# Substitutions in a nanobody against the antitoxin HicB

The target, the bacterial antitoxin HicB (possibly a single domain of it): MDYQYPAQLTKLDNGSVMAEFRDVPEALTHGADEENALTWARDALLVALSGYMDDRRPIPPPTKPKRGEPVVEVPPLQAMKLAIYQAMLEQQVTQATLGEQMGIDGRQVRRILDLDHNTRIDHLLRALDVLGKRISVAISNAA

The starting binder, a nanobody of 113 residues: DVQLQASGGGSVQAGGSLRLSCVASQNILRFGIMGWYRQVPGSQRERVALISGDVTKYAGSVEGRFTISRDNAKNSIYLQMNNLKPEDSAVYYCRALTRHSYWGQGTQVTVSS

Predicted structure:
Amino acid sequence: MDYQYPAQLTKLDNGSVMAEFRDVPEALTHGADEENALTWARDALLVALSGYMDDRRPIPPPTKPKRGEPVVEVPPLQAMKLAIYQAMLEQQVTQATLGEQMGIDGRQVRRILDLDHNTRIDHLLRALDVLGKRISVAISNAA
Amino acid sequence: DVQLQASGGGSVQAGGSLRLSCVASQNILRFGIMGWYRQVPGSQRERVALISGDVTKYAGSVEGRFTISRDNAKNSIYLQMNNLKPEDSAVYYCRALTRHSYWGQGTQVTVSS
Repeated sequence: MDYQYPAQLTKLDNGSVMAEFRDVPEALTHGADEENALTWARDALLVALSGYMDDRRPIPPPTKPKRGEPVVEVPPLQAMKLAIYQAMLEQQVTQATLGEQMGIDGRQVRRILDLDHNTRIDHLLRALDVLGKRISVAISNAA
Repeated sequence: DVQLQASGGGSVQAGGSLRLSCVASQNILRFGIMGWYRQVPGSQRERVALISGDVTKYAGSVEGRFTISRDNAKNSIYLQMNNLKPEDSAVYYCRALTRHSYWGQGTQVTVSS
């Protein structure tokens, strides 16, 4: 699953721009202009998605962008954490079970599942491997 | 940890008004997405209203009737509910979504015909 979410921008009467996500309705923010609003939108998206993880809800899949909609990407390491969480949810693997399978304690598992914690990529890859998941990396043009 | 205290629920006849209040820990209202949700037995919680900084967003079923607001000095958010309908009957929860998701205790709203 690619964690790339189309954003909806609305110019407000005071000249600022509101950013929201139809696929992640909790993600709401604004900025002084479109570029500023999109910068804040990535943070709002991550905050909202962490809420799904805390509430044990499935991560909403992104829909295809409509014409003119900018796409906001979840950064790669956070995307791996969302994928680990989603795999655990699908397989009914608890944090305790993941910790046992990886040989780590509950605090370390919570850090893996914390979008704000700077977790090493090799630890995230190990968690995915334990959950029977593989990742592939694709590089595309920014435009 | 963040603590949220929701209040202001009650019984009201259709067409009436209620104002819900939610008091949060200091610092939470400045840097997060705050909101009100509601739940009817047997259903999942439904998002009702969100506030982030100076912007607000509402579920279509309540737009024009409900207003979310905040008072940073009192570390509180509010939901003014006007022209209430029986289908608005639910347990209402406030939520603070910062680096973690925090939920208040529910407050019952009952709207009779």

Numbering runs sequentially along each chain, with no antibody scheme applied. Nothing here has been assayed: every structure and every effect on binding is a computed prediction.

The site on HicB has two neighboring parts. Strands carrying Met18, Glu20, Leu28, Thr29 and His30, together with the loop at Pro25 to Ala27, face mainly the binder's CDR2. A helical stretch from Trp40 to Asp55 faces mainly CDR3, with the target's Asp116 on a loop nearby. The surface is acidic, with nonpolar patches among the carboxylates.

Each mutant is compared with the parent sequence, meaning the best design up to that point.

## R95E

R95E is predicted to be strongly affinity-reducing. In the parent, Arg95 of CDR3 forms a salt bridge with the target's Asp55. The mutant has no reliable pose, so its contacts cannot be read, but replacing an ion pair with two opposed carboxylates is a likely cause. We keep Arg95.

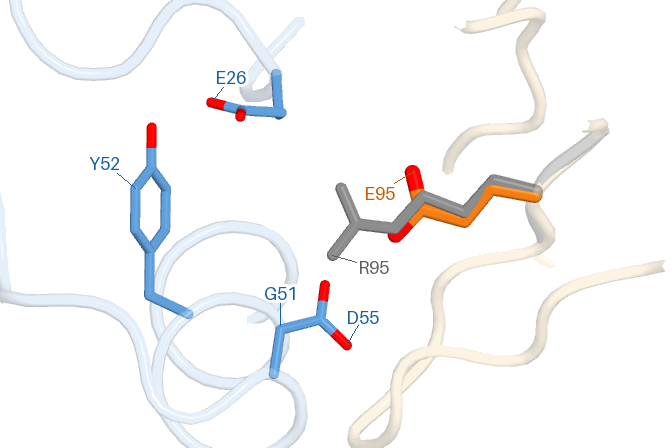
R95E laid onto the parent's pose near the target's Glu26, Gly51, Tyr52 and Asp55, with the old side chain gray, the new one orange and target residues blue. Throughout, dashed lines are the polar contacts of just the one model drawn; the text counts only contacts that most of the models share.

## R99Y

Swapped into the parent sequence, R99Y severely impairs predicted binding. Arg99, also in CDR3, pairs with the target's Asp43 and Asp116 and lies against the latter. Tyrosine removes the charge and brings in a rigid ring, which may be hard to accommodate here. With no dependable model of the complex, we cannot separate the two effects. The substitution is dropped.

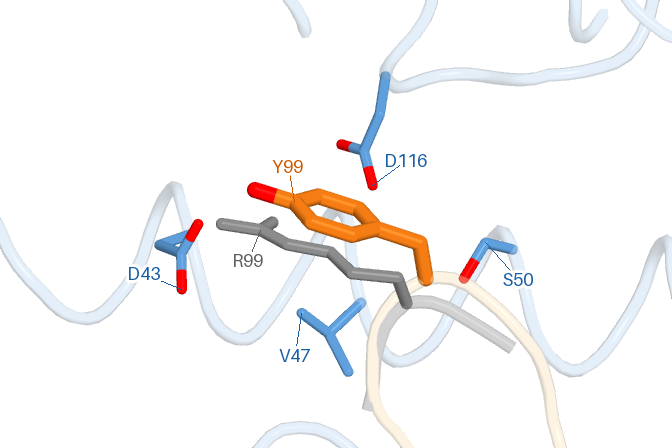
R99Y laid onto the parent's pose beside the target's Asp43, Val47, Ser50 and Asp116.

## L50W

The binder bearing L50W is expected to engage HicB far less tightly than the parent does. Leu50 in CDR2 rests against the target's Glu26, whereas the tryptophan mutant cannot be placed with confidence. Perhaps a space that suits leucine cannot take an indole. Leu50 stays.

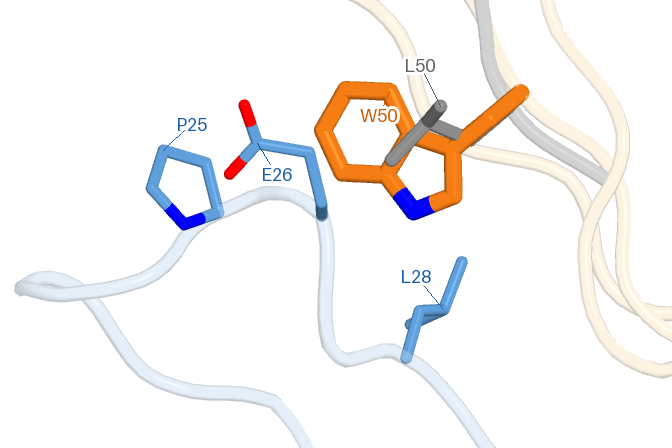
L50W with the target's Pro25, Glu26 and Leu28.

## T98S

Computationally, the binder carrying T98S compares very unfavorably with the parent. Thr98 in CDR3 only grazes the target's Val47, and serine removes just a methyl group, yet no convincing pose emerges. So faint a contact does not explain so large a loss. The parent is unchanged.

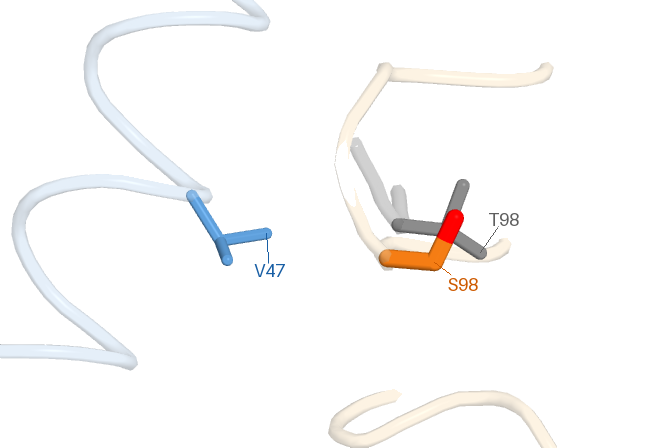
T98S beside the target's Val47.

## V55Y and S101L

With V55Y and S101L together, the predicted association deteriorates sharply. The binder's Val55, in CDR2, nestles among the target's Met18, Leu28, Thr29 and His30. Its Ser101, in CDR3, lies against the target's Asp54 and hydrogen-bonds to it through the backbone. Both substitutions add bulk at close contacts, and either could be why the mutant finds no settled pose. Neither is kept.

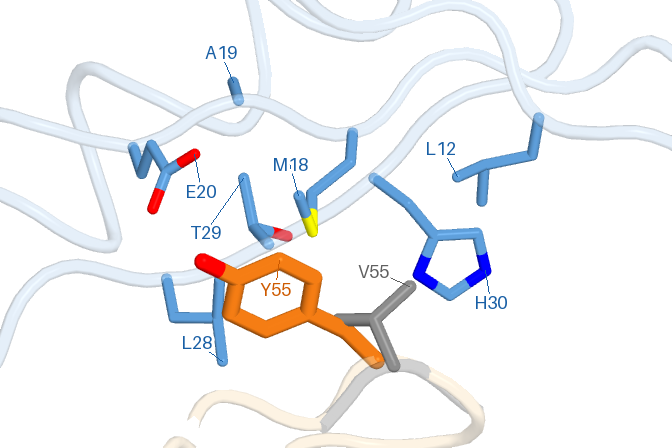
V55Y laid onto the parent's pose among the target's Leu12, Met18, Glu20, Leu28, Thr29 and His30.

## L97W

Carrying L97W, the binder is predicted to bind much worse than the parent. Leu97 of CDR3 makes a nonpolar contact with Val47 and Ala48 on the target's helix. Tryptophan is hydrophobic too, so size or shape is the more probable difficulty, although the mutant's pose is too uncertain to show a clash. We retain leucine.

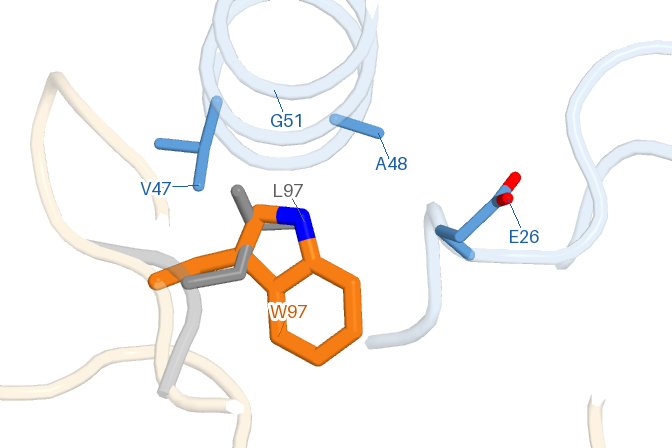
L97W laid onto the parent's pose near the target's Glu26, Val47, Ala48 and Gly51.

## S101R

The prediction for S101R is a large reduction in affinity. An arginine next to the target's Asp54 and Asp55 might look attractive, but no trustworthy complex results. Ser101 sits close enough to that Asp54 for a backbone hydrogen bond, and a long side chain may prevent this approach. That would also fit the earlier pair containing S101L. Serine remains.

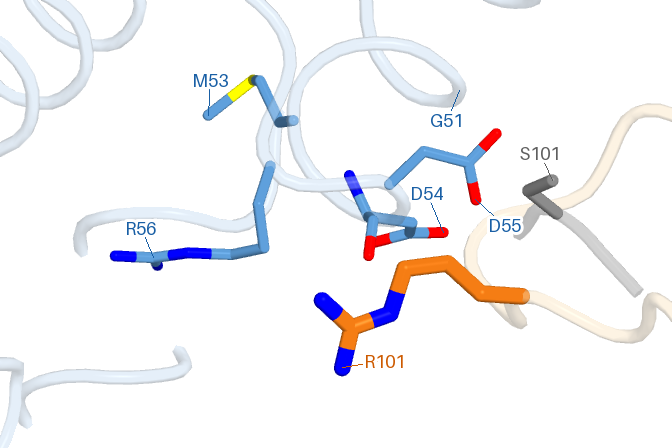
S101R laid onto the parent's pose beside the target's Gly51, Met53, Asp54, Asp55 and Arg56.

## T56S

Introduced into the parent sequence, T56S boosts predicted binding. Thr56 in CDR2 just brushes the target's Leu28, and serine brushes both Leu28 and Met18. The clearer changes are elsewhere: the binder's Ile33 gains contact with the target's Ala27, and the backbone of the binder's Asp54 hydrogen-bonds to the target's His30. Removing the methyl group may let CDR2 settle better against the strands. This mutant becomes the parent.

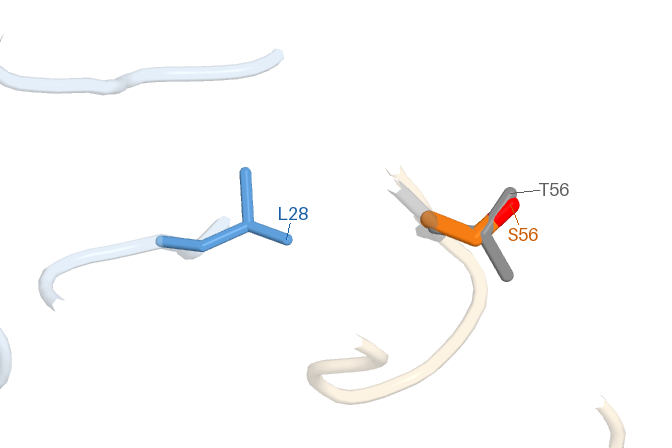
T56S beside the target's Leu28.

## L50E and V55I

The binder bearing L50E and V55I is modelled as engaging HicB far less tightly than the parent does, and its placement is unresolved. L50E puts a carboxylate where leucine lay against the target's Glu26, which could be repulsive. V55I enlarges the side chain lodged among the target's Met18, Leu28, Thr29 and His30. We cannot apportion the loss, and both are discarded.

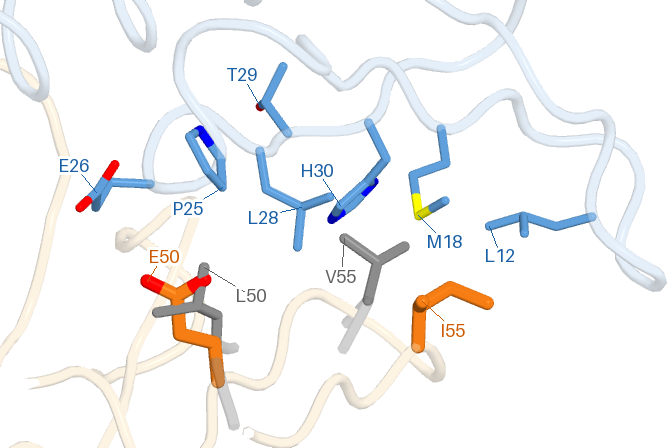
V55I and L50E with the target's Met18, Pro25, Glu26, Leu28, Thr29 and His30.

## G32R

In the computation, the binder carrying G32R compares favorably with the parent. Gly32 in CDR1 has no lasting contact with HicB. Arginine reaches the target's helix, lying along Trp40, Ala44 and Val47 and forming a salt bridge with Asp43. Its aliphatic stem and charged tip seem well matched to a nonpolar patch bordered by an acid.

The binder's Arg99 also regains its salt bridge to Asp43, and Ser101 adds a hydrogen bond to the target's Asp54. Against this, the binder's Ile33 loses its packing with the target's Glu26, Ala27 and Ala44. G32R is carried forward alongside T56S.

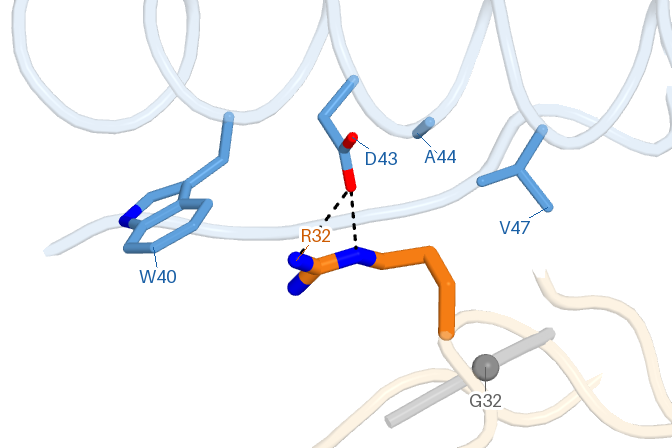
G32R with the target's Trp40, Asp43, Ala44 and Val47.

## S56G

With S56G, the modelled association deteriorates. Glycine gives up serine's light touch on the target's Leu28, and CDR1 changes as well. The binder's Arg32 leaves the target's Asp43, Ala44 and Val47 and hydrogen-bonds to Thr29, while the binder's Ile33 returns to Ala44. Since serine also outperforms threonine, position 56 may need a small side chain without the backbone freedom of glycine. Ser56 stays.

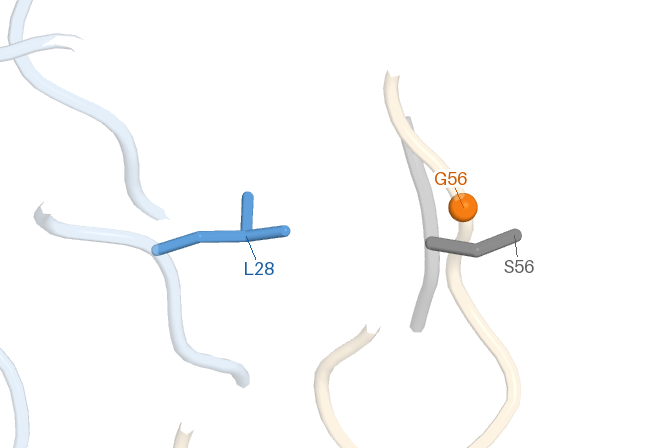
S56G beside the target's Leu28.

## R99N

Carrying R99N, the binder is expected to bind about as well as the parent. Asparagine loses the salt bridges to the target's Asp43 and Asp116 and the packing on Val47, keeping only contact with Asp116. Elsewhere, framework Trp103 gains a hydrogen bond to the target's Asp55, and Ser101 loses one to the target's Asp54.

The charge at position 99 thus appears dispensable, at least with Arg32 present to pair with Asp43. This points toward the ring as the trouble in R99Y, though that mutant had a different parent. With no clear gain, the parent is retained.

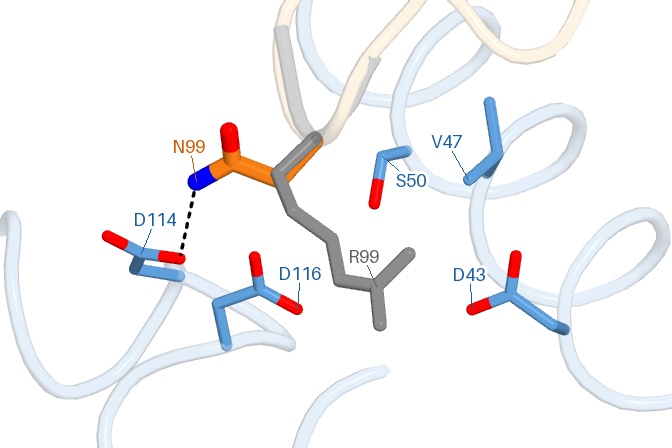
R99N with the target's Asp43, Val47, Ser50, Asp114 and Asp116.

## L50K

L50K comes out of the calculation as strongly affinity-reducing. In place of leucine's contact with the target's Glu26, lysine forms a salt bridge with Glu20, hydrogen-bonds to the backbone of Pro25 and Ala27, and lies against Leu28. The binder's Lys57, meanwhile, loses its own bond to the Pro25 backbone, and Ser101 loses a bond to the target's Asp54.

The new contacts look good and do not by themselves explain the loss. Lys50 may compete with Lys57 for partners, or be costly to strip of water. Together with the tryptophan and glutamate mutants, this suggests a preference for a medium-sized nonpolar residue. We keep Leu50.

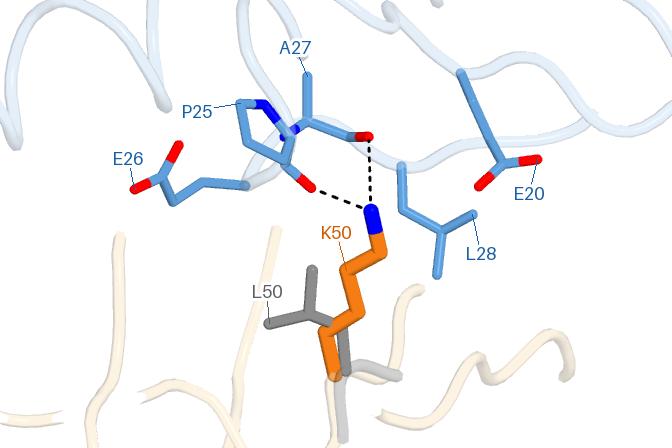
L50K with the target's Glu20, Pro25, Glu26, Ala27 and Leu28.

## I33V

Placed in the parent sequence, I33V impairs computed binding. Ile33 in CDR1 now makes only glancing contacts, with the target's Glu26, Ala27, Leu28, Ala44 and Val47. Valine still reaches Glu26 and Leu28 but not the others, and Ser101 again loses a hydrogen bond to the target's Asp54. Isoleucine probably fills useful space between the two parts of the site, and it is retained.

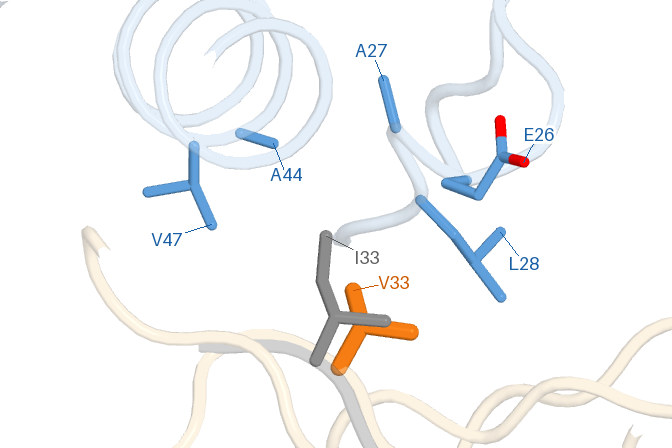
I33V with the target's Glu26, Ala27, Leu28, Ala44 and Val47.

## G53S and S56T

The binder bearing G53S and S56T is predicted to engage HicB less tightly than the parent does. In CDR2, Ser53 skims the target's His30 just as glycine did, and Thr56 skims Met18 as well as Leu28. Trp103 gains a hydrogen bond to the target's Asp55, while Ser101 loses one to the target's Asp54. These small changes explain little. Undoing the favorable T56S could account for the loss, but G53S is never tested alone. Neither is adopted.

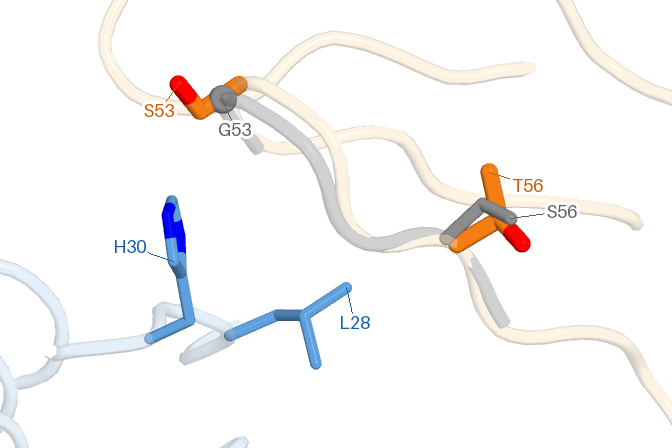
S56T and G53S with the target's Leu28 and His30.

## T98S and R99L

Computationally, the binder carrying T98S and R99L compares favorably with the parent. Thr98 only grazed the target's Val47, whereas Ser98 hydrogen-bonds through its backbone to the target's Ser50. Leu99 gives up arginine's salt bridges but keeps contact with the target's Val47 and Asp116, adds Leu46, and makes its own backbone bond to Ser50.

CDR3 seems to trade ion pairs for a closer fit against the helix. T98S alone was very unfavorable in the starting design, so its effect may depend on context, and neither substitution can be credited separately. Both enter the parent sequence.

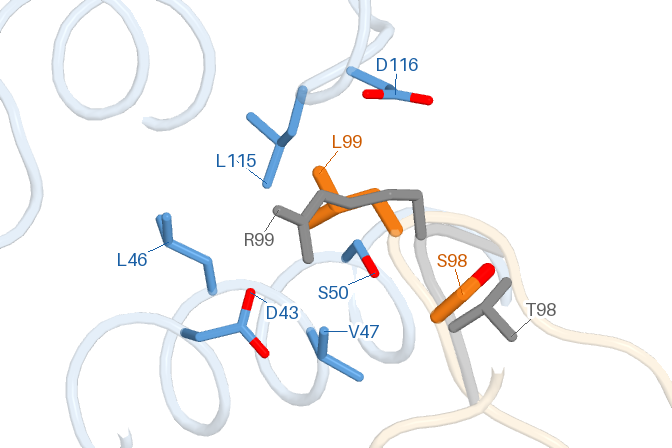
R99L and T98S with the target's Asp43, Leu46, Val47, Ser50, Leu115 and Asp116.

## R95P and S98N

With R95P and S98N, the computed association deteriorates badly. Proline loses Arg95's salt bridge to the target's Asp55 and its hydrogen bond to the Gly51 backbone. Asn98 loses the bond to the target's Ser50 and merely brushes Val47. The whole binder shifts, with its Arg32 abandoning the target's Asp43, Ala44 and Val47 for the backbone of His30. Given R95E, the missing arginine is a plausible cause, though Asn98 may contribute. Both are dropped.

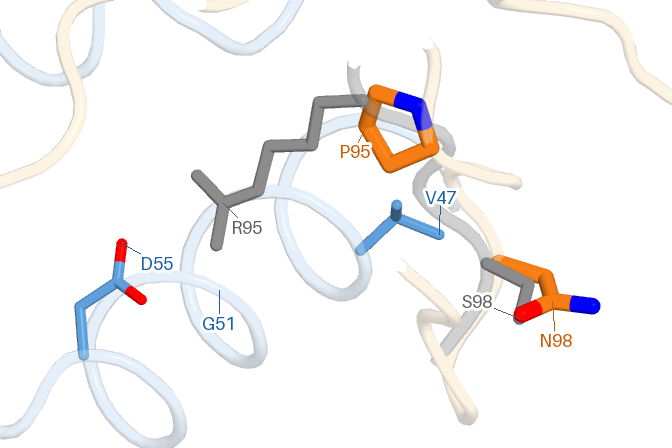
S98N and R95P with the target's Val47, Gly51 and Asp55.

## K57R and S98Q

Carrying K57R and S98Q, the binder is predicted to bind far worse than the parent. Arg57 in CDR2 preserves lysine's salt bridge to the target's Glu20 and its contact with Leu28, and adds Met18, but loses the hydrogen bond to the Pro25 backbone. Gln98 only grazes the target's Val47, and residues 98 and 99 both lose their backbone bonds to the target's Ser50. The binder's Asp54 also stops packing against His30. Since both CDR2 and CDR3 are disturbed, either substitution could be responsible, and neither is kept.

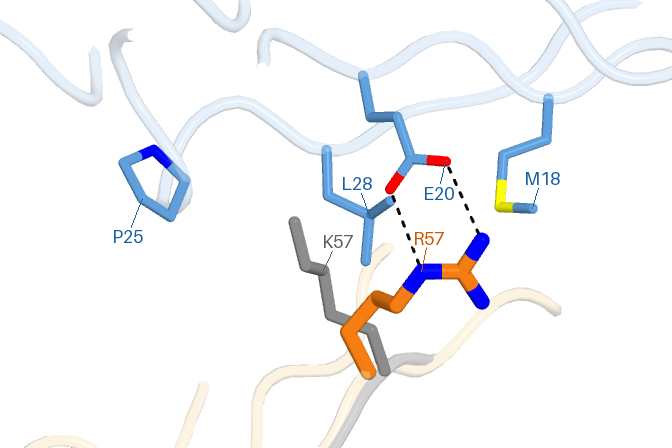
K57R with the target's Met18, Glu20, Pro25 and Leu28.

## The resulting design

The best design combines G32R, T56S, T98S and R99L. Its interface is modelled with confidence, and it is predicted to bind far better than the starting nanobody.

Its sequence is: DVQLQASGGGSVQAGGSLRLSCVASQNILRFRIMGWYRQVPGSQRERVALISGDVSKYAGSVEGRFTISRDNAKNSIYLQMNNLKPEDSAVYYCRALSLHSYWGQGTQVTVSS

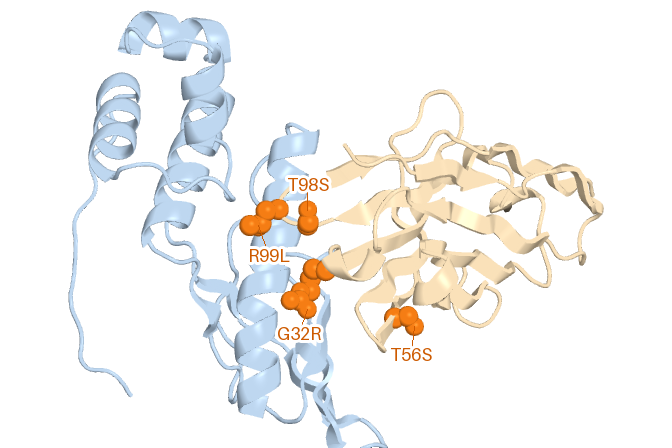
The whole final complex, with HicB pale blue, the binder pale orange and the side chains that differ from the start as orange spheres.

## What HicB wants from a binder

Along the helix, the predictions favor arginine at binder position 95, paired with the target's Asp55, and at position 32, crossing a nonpolar patch to reach Asp43. They favor leucine at 97, a small serine at 101, and the combination of Ser98 and Leu99, whose backbones bond to the target's Ser50. Position 99 need not be charged once Arg32 is present.

On the strands and adjoining loop, the favored binder has Leu50 against the target's Glu26, Ser52 bonded to the Leu28 backbone, Val55 in the patch around Met18 and His30, and Lys57 paired with Glu20. Ser52 is never varied, and positions 55 and 57 are changed only in pairs, so these assignments rest mainly on contacts. Serine at 56 and isoleucine at 33 are preferred despite touching the target only lightly.

The predictions argue against aromatic rings at binder positions 50, 97 and 99, against losing Arg95, and against long side chains at 101. Asparagine and glutamine at 98 are also suspect, though neither is tested alone. Acidic as this site is, added positive charge is not a general remedy: it is predicted to strengthen binding at position 32 and to weaken it greatly at 50 and 101.